The target is a DUF1652 domain-containing protein from Pseudomonas, possibly represented here by a single domain. The binder, a nanobody, sits on a site formed mainly by the target's strands and an adjoining loop.

Target sequence: MDMLIKQLKTVTAGRYHIVTETSPEGLQVDCLDLQCNLVATRRLTAAQLQNKILMTAVYADLKGTLGY

Starting nanobody: ELQLVESGGGLVQAGGSLTVSCAASGDVSKIVLMGWSRQAPGKERELVAVILSDGSTDYADTVKGRFTISRDNAKNTLYLQMNSLKPEDTAMYYCAAYFYRAGRLTRHWGQGTQVTVSG

In silico complex, binder last:
């Protein structure tokens, strides 16, 4: 998942800020526009983070939500 | 618990320079980005600059090339170096921190510091 977040930050540079919180329960990803308004949130459980097919789908969904 | 205190504002002549500071104290470990906004009389508050925890920065077009945001992690202090100041930069400058509380991304503002640029 760290690689996908890094890719998301790279792809969205200049349009969005990507911030995250990691915990034993999972991962929260928040996407902010350049005015720091929240435009997307995704919450993933620790079990979901181990599923590579799901993570690829979540990445694609989040990219599409942000207009990529 | 999280406190933000701005300082360093004042009167400066056009073309001059000024640095404003924001000292963060309390529960600073969950901050994921910090920034500066400004509000001139009769105008809406506008975002000026941000710095993320990974060190990346972004600026409003109106200040690019003139302002530099930076953070001293050892002192938990945010800075805005303002060069080539113009009368239109006159505003109350507010520090903001974005942090997680109970799984929710939250924003906290400081009290602001006044910057006045005379022509």
């Amino acid at each position: 998942m760290d690689m996908l977040i890094k890719q998301l930050k790279t792809v969205t540079a200049g349009r969005y800020h990507i911030v995250t919180e990691t915990s034993p329960e999972g991962l929260q990803v928040d996407c902010l526009d350049l005015q720091c308004n929240l435009v997307a949130t995704r919450r993933l459980t620790a079990a979901q983070l181990q599923n590579k097919i799901l993570m690829t789908a979540v990445y694609a969904d989040l990219k599409g939500t942000l207009g990529y | 618990e999280l406190q933000l205190v701005e300082s360093g504002g004042g009167l400066v002549q056009a073309g001059g320079s000024l640095t404003v500071s924001c000292a963060a104290s309390g529960d600073v470990s969950k901050i994921v980005l910090m920034g500066w906004s400004r509000q001139a009389p009769g105008k809406e508050r506008e975002l000026v600059a941000v710095i993320l925890s990974d060190g990346s920065t972004d600026y409003a077009d109106t200040v690019k090339g003139r302002f530099t945001i930076s953070r001293d992690n050892a002192k938990n202090t945010l800075y805005l170096q303002m060069n080539s100041l113009k009368p239109e930069d006159t505003a109350m400058y507010y520090c903001a921190a974005y942090f997680y509380r109970a799984g929710r991304l939250t924003r906290h503002w400081g009290q602001g510091t006044q910057v006045t640029v005379s022509g």

All structures and outcomes here come from computed predictions of the interface, with no affinity measured. Residues are numbered sequentially along each chain, not by an antibody convention.

In the starting design, which is the first baseline, CDR3 lies across the target's strands around Glu21, Gln28, Asp30 and Leu32. CDR2 gathers around target His17, CDR1 meets target Val19 and Cys36, and the binder's framework residue Leu47 rests against target Gln35.

## Round 1: Tyr100Lys and Leu105Asn

With Tyr100Lys and Leu105Asn in CDR3, the nanobody is predicted to bind far worse. In the baseline, Tyr100 packs against target Thr20, Glu21, Gln28 and Asp30 and hydrogen-bonds to Asp30, while Leu105 covers target Leu32. The variant has no reliable placement on the target. Losing aromatic and aliphatic packing is a plausible cause, but the effects of the mutations cannot be separated.

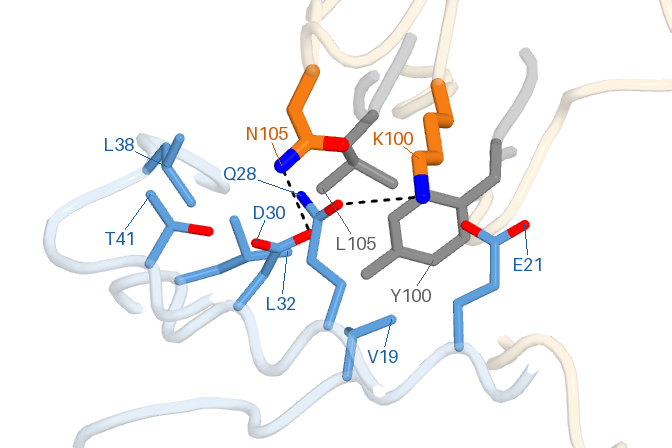
Tyr100Lys and Leu105Asn, with old side chains in gray, new ones in orange and target residues, including Glu21, Asp30 and Leu32, in blue. Each close-up shows one of several predicted models, with close polar atoms joined by dashes; the discussion ignores those that don't recur across predictions.

## Round 2: Tyr100Gly

Tyr100Gly alone comes out far behind in the prediction. Glycine removes the ring that lies on the target's strands and the hydroxyl that can bond to target Asp30, and it may also loosen CDR3. No convincing complex emerges, even with the binder's Leu105 intact.

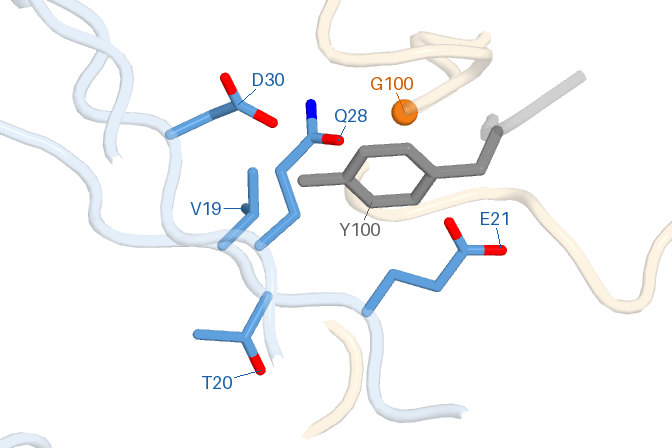
Tyr100Gly laid onto the baseline pose, beside target Thr20, Glu21, Gln28 and Asp30.

## Round 3: Phe99Arg

Phe99Arg, in CDR3, is predicted to be advantageous and enters the baseline. Neither side chain keeps a steady contact with the target. The gains appear elsewhere: binder Leu33 now packs against target His17, and binder Tyr100 adds a hydrogen bond to the backbone of target Val19. The effect is probably indirect, perhaps a change in how the loop sits.

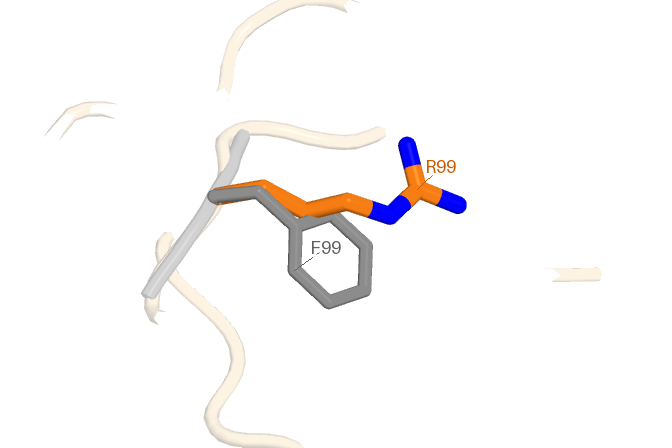
Phe99Arg, with no target residue near enough to be drawn.

## Round 4: Tyr100Arg

Tyr100Arg is far inferior to the new baseline by the score. It gives up the tyrosine's packing and its hydrogen bonds to target Val19 and Asp30, and the binding pose becomes uncertain. A positive charge might seem suited to target Glu21 and Asp30, but it apparently cannot replace a rigid ring with a well-placed hydroxyl.

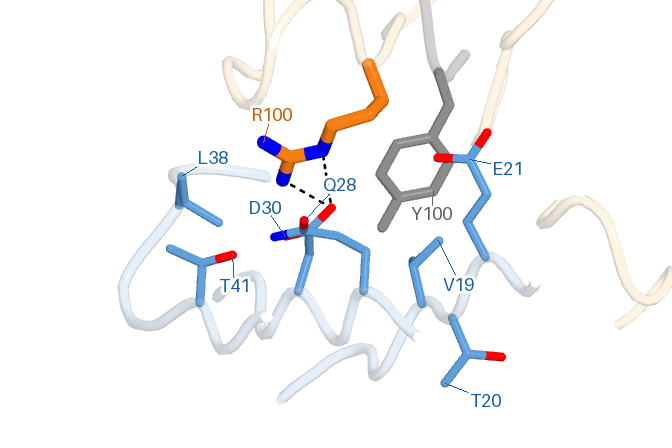
Tyr100Arg with target residues including Val19, Glu21, Gln28 and Asp30.

## Round 5: Val50Phe

The CDR2 mutation Val50Phe is predicted to be severely damaging. Valine sits against target His17, whereas the phenylalanine variant cannot be positioned with confidence. Both residues are hydrophobic, so the likelier problem is a ring too bulky for the space.

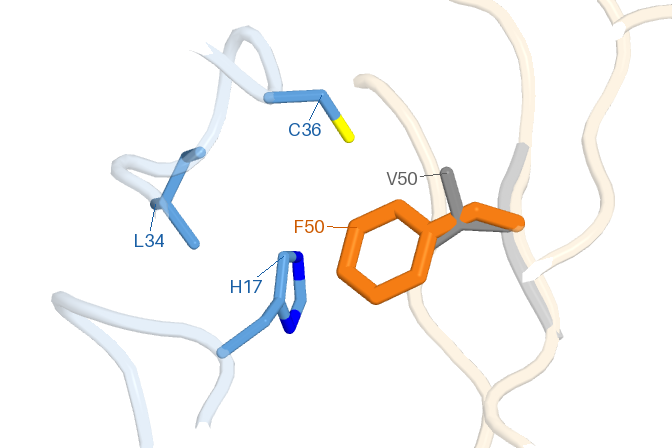
Val50Phe superimposed on the baseline pose, near target His17, Leu34 and Cys36.

## Round 6: Tyr98Ile

Tyr98Ile, in CDR3, comes out ahead in the prediction and is carried forward alongside Phe99Arg. The tyrosine packs against target Cys36, while isoleucine only grazes Cys36 and Leu32. Binder Arg107 gains a hydrogen bond to the backbone of target Cys36, and binder Leu105 loses its packing against target Leu32. The smaller side chain may let CDR3 settle differently against the target loop, outweighing the lost packing.

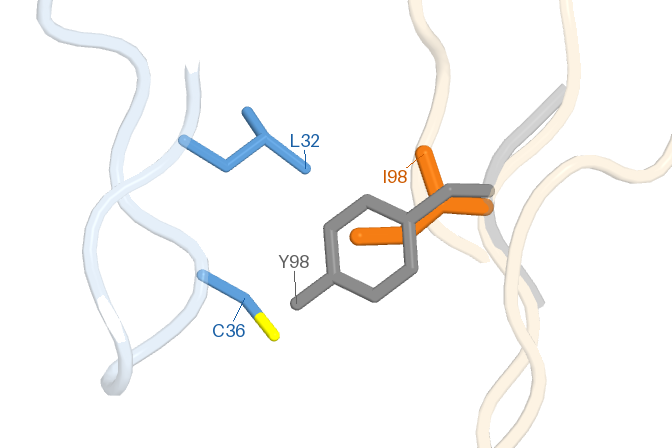
Tyr98Ile beside target Leu32 and Cys36.

## Round 7: Arg104Gln

The Arg104Gln variant is predicted to bind far worse. Arg104, in CDR3, has no persistent contact with the target, yet replacing it leaves no dependable pose. Its charge or its influence on loop shape could matter, but the contacts do not explain the result.

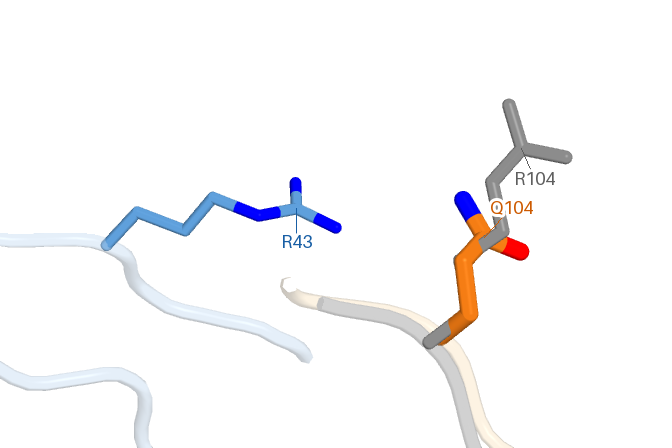
Arg104Gln laid onto the baseline pose, near target Arg43.

## Round 8: Tyr100Trp and Arg107Pro

Together, Tyr100Trp and Arg107Pro fall far behind in the prediction. Tryptophan keeps an aromatic face for the target's strands, but it is larger than tyrosine and lacks the hydroxyl. Proline replaces the residue that bonds to the backbone of target Cys36 and also constrains CDR3. Either could account for the uncertain pose, and tryptophan alone remains untested.

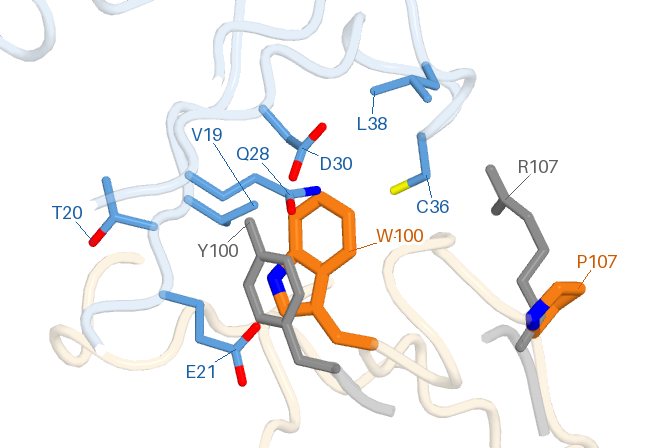
Tyr100Trp and Arg107Pro overlaid on the baseline pose, with target residues including Val19, Asp30, Cys36 and Leu38.

## Round 9: Lys30His

In CDR1, Lys30His is predicted to be highly damaging. The baseline's Lys30 forms a salt bridge with target Glu21, while the variant finds no well-defined placement. Histidine is shorter and mostly uncharged at neutral pH, so it probably cannot sustain that pairing.

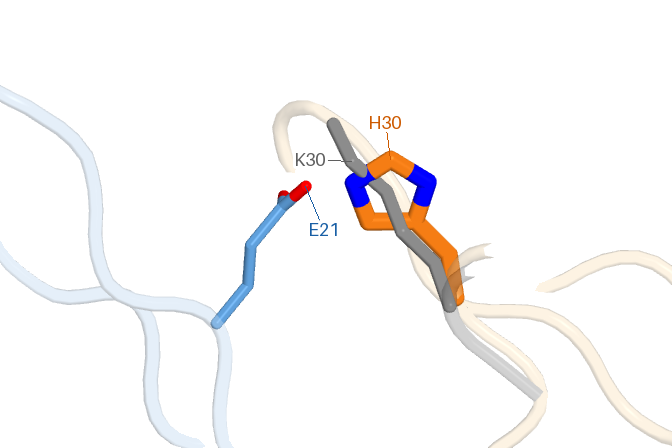
Lys30His laid onto the baseline pose, next to target Glu21.

## Round 10: Lys30Ser and Arg104Leu

Combining Lys30Ser with Arg104Leu gives a design that is far inferior by the score. Serine cannot form the salt bridge to target Glu21, and leucine removes another positive charge, at a position with no steady target contact. The modelled complex is unreliable. This agrees with rounds 7 and 9, although neither mutation can be singled out here.

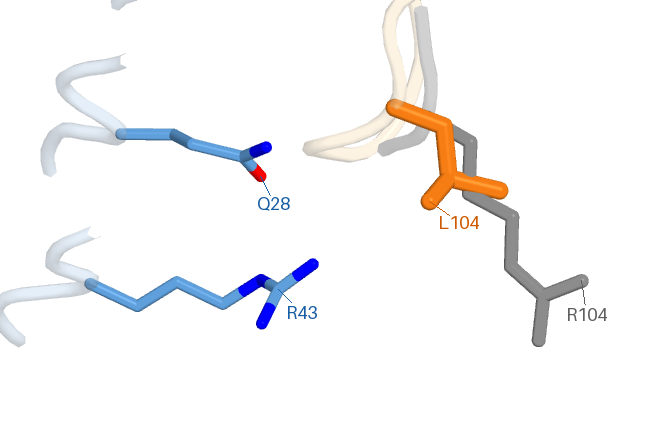
Arg104Leu superimposed on the baseline pose, near target Gln28 and Arg43.

## Round 11: Tyr100Ala

With Tyr100Ala, predicted binding is far worse. In this baseline the tyrosine packs against target Val19 as well as Thr20, Glu21, Gln28 and Asp30. A methyl group cannot span that surface, and no credible pose results. Since alanine is less flexible than glycine, the missing side chain looks like a better explanation for round 2 than a loosened backbone alone.

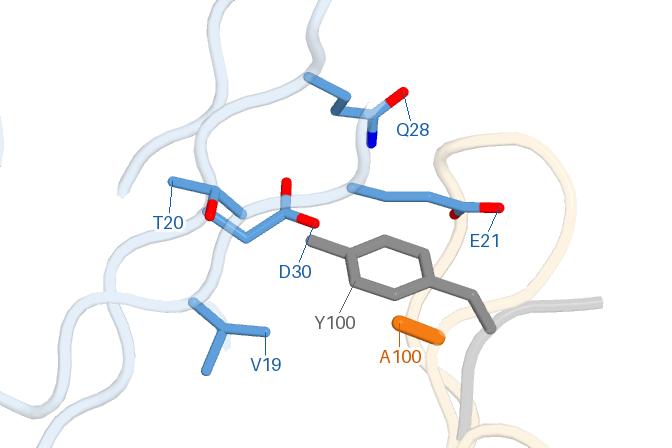
Tyr100Ala with target Val19, Thr20, Glu21, Gln28 and Asp30.

## Round 12: Gly103Ala

Gly103Ala is predicted to be tolerated, coming out about level with the baseline. Both residues hydrogen-bond to target Gln28 through the CDR3 backbone, an interaction that needs no side chain. The added methyl seems to fit without contributing, and the baseline keeps glycine.

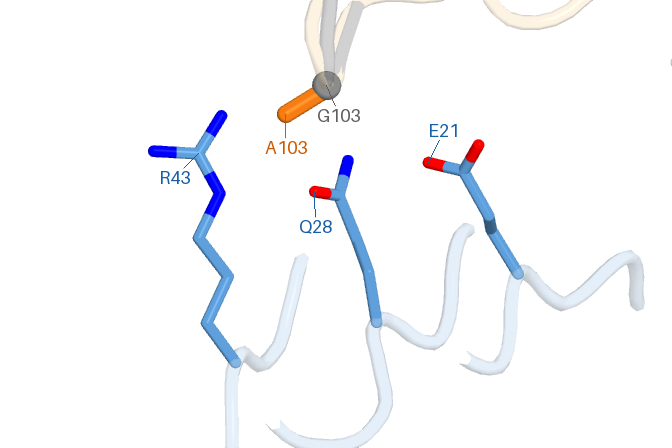
Gly103Ala near target Glu21, Gln28 and Arg43.

## Round 13: Tyr100Glu

Tyr100Glu leaves the design far behind in the prediction. The tyrosine's packing and hydrogen bonds give way to an unresolved pose. A carboxylate near target Glu21 and Asp30 could be repelled, but neutral and positive replacements also fare badly, which points to loss of the tyrosine as the common cause.

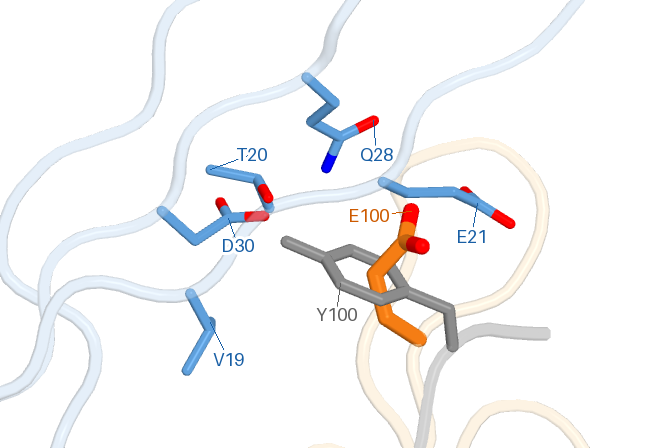
Tyr100Glu overlaid on the baseline pose, beside target Val19, Glu21, Gln28 and Asp30.

## Round 14: Val50Met

With Val50Met, the nanobody is predicted to bind worse. In this baseline valine only brushes target His17 and Cys36. Methionine packs against both, but binder Leu47 loses its contact with target Gln35. As with phenylalanine, extra bulk may disturb the surrounding fit, with the flexible methionine easier to accommodate than a ring.

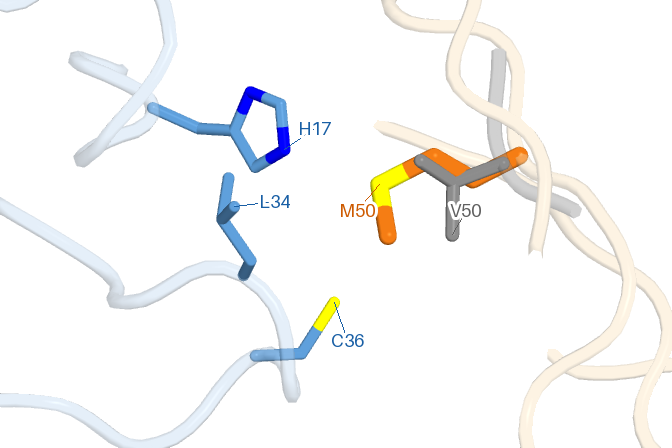
Val50Met beside target His17, Leu34 and Cys36.

## Round 15: Asp58Tyr and Tyr100Arg

By the score, the pairing of Asp58Tyr and Tyr100Arg is far inferior. In CDR2, Tyr58 packs against target His17 and Leu34, which the aspartate only skims. Arg100 lies against target Glu21 and forms salt bridges with Glu21 and Asp30, but lacks the tyrosine's broader packing and its bond to the target's Val19 backbone.

Elsewhere, binder Leu52 gains contact with target Val19 as binder Leu105 loses it. Binder Arg107 bonds to the backbone of target Gln35, while binder Leu47 loses its packing there. Round 4 makes Tyr100Arg the likely liability despite its salt bridges, and the effect of Asp58Tyr alone is unknown.

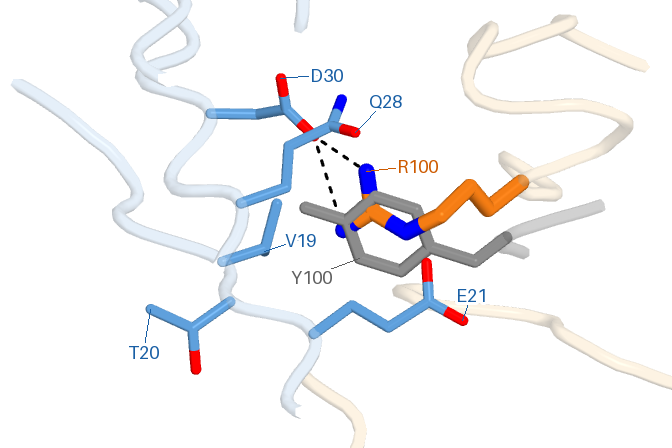
Tyr100Arg with target Val19, Thr20, Glu21, Gln28 and Asp30.

## Round 16: Leu33Ile and Ser53Asp

The variant carrying Leu33Ile and Ser53Asp is predicted to bind better and becomes the baseline. In CDR1, isoleucine retains leucine's packing against target Cys36 and also reaches Val19, perhaps because branching closer to the backbone suits this hydrophobic patch. Position 53, in CDR2, has no steady target contact as either serine or aspartate. The added packing is a tempting explanation, but an indirect effect of Asp53 is possible, so the gain belongs to the pair.

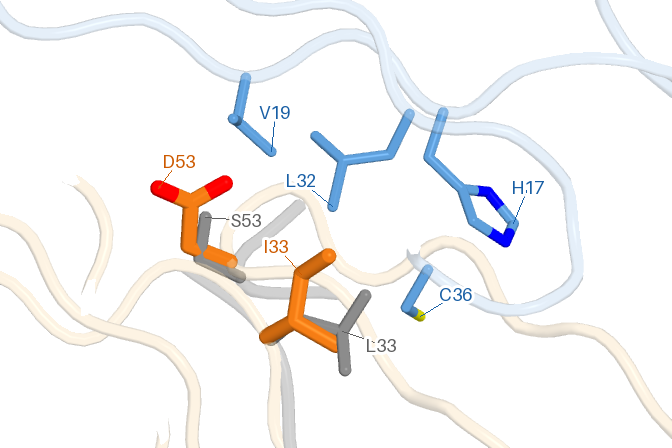
Leu33Ile and Ser53Asp with target His17, Val19, Leu32 and Cys36.

## The resulting design

The best design overall carries Leu33Ile, Ser53Asp, Tyr98Ile and Phe99Arg. It is predicted to bind far better than the starting nanobody, and its interface is modelled with confidence.

Final nanobody: ELQLVESGGGLVQAGGSLTVSCAASGDVSKIVIMGWSRQAPGKERELVAVILDDGSTDYADTVKGRFTISRDNAKNTLYLQMNSLKPEDTAMYYCAAIRYRAGRLTRHWGQGTQVTVSG

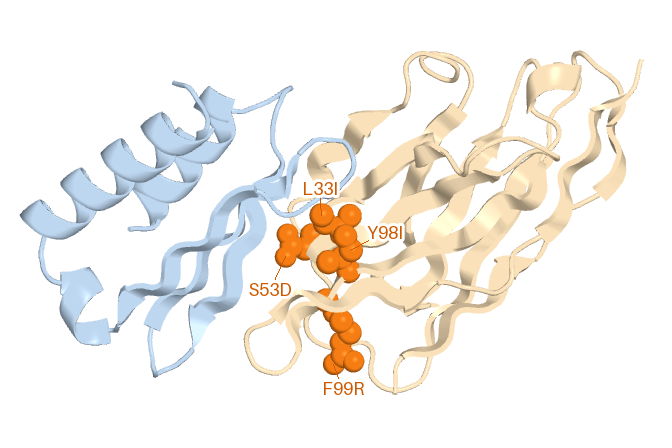
The whole final complex, with the target in pale blue, the binder in pale orange and side chains that differ from the start as orange spheres.

## What the target wants from a binder

Above all, the predictions favor tyrosine at binder position 100, where it covers the strand surface and hydrogen-bonds to target Asp30 and the Val19 backbone. They also favor lysine at binder position 30, with the length and charge to pair with target Glu21. Other polar contacts in the final model join binder Arg107 to the backbone of target Cys36, binder Asp54 to Lys9 on a target helix, and the backbone of binder Gly103 to target Gln28 and Arg43. Their separate contributions are untested, though alanine is tolerated at 103.

Around target His17, Val19 and Cys36, compact branched hydrophobic residues are preferred: valine at binder position 50, isoleucine at 98, and isoleucine at 33 when accompanied by Asp53. Arginine is favored at binder positions 99 and 104, even without steady target contacts.

The predictions argue against replacing the binder's Tyr100, removing the positive charge at 30 or 104, or enlarging the side chain at 50. Added packing or a new salt bridge can accompany worse predicted binding, so each should be weighed against the contacts it displaces.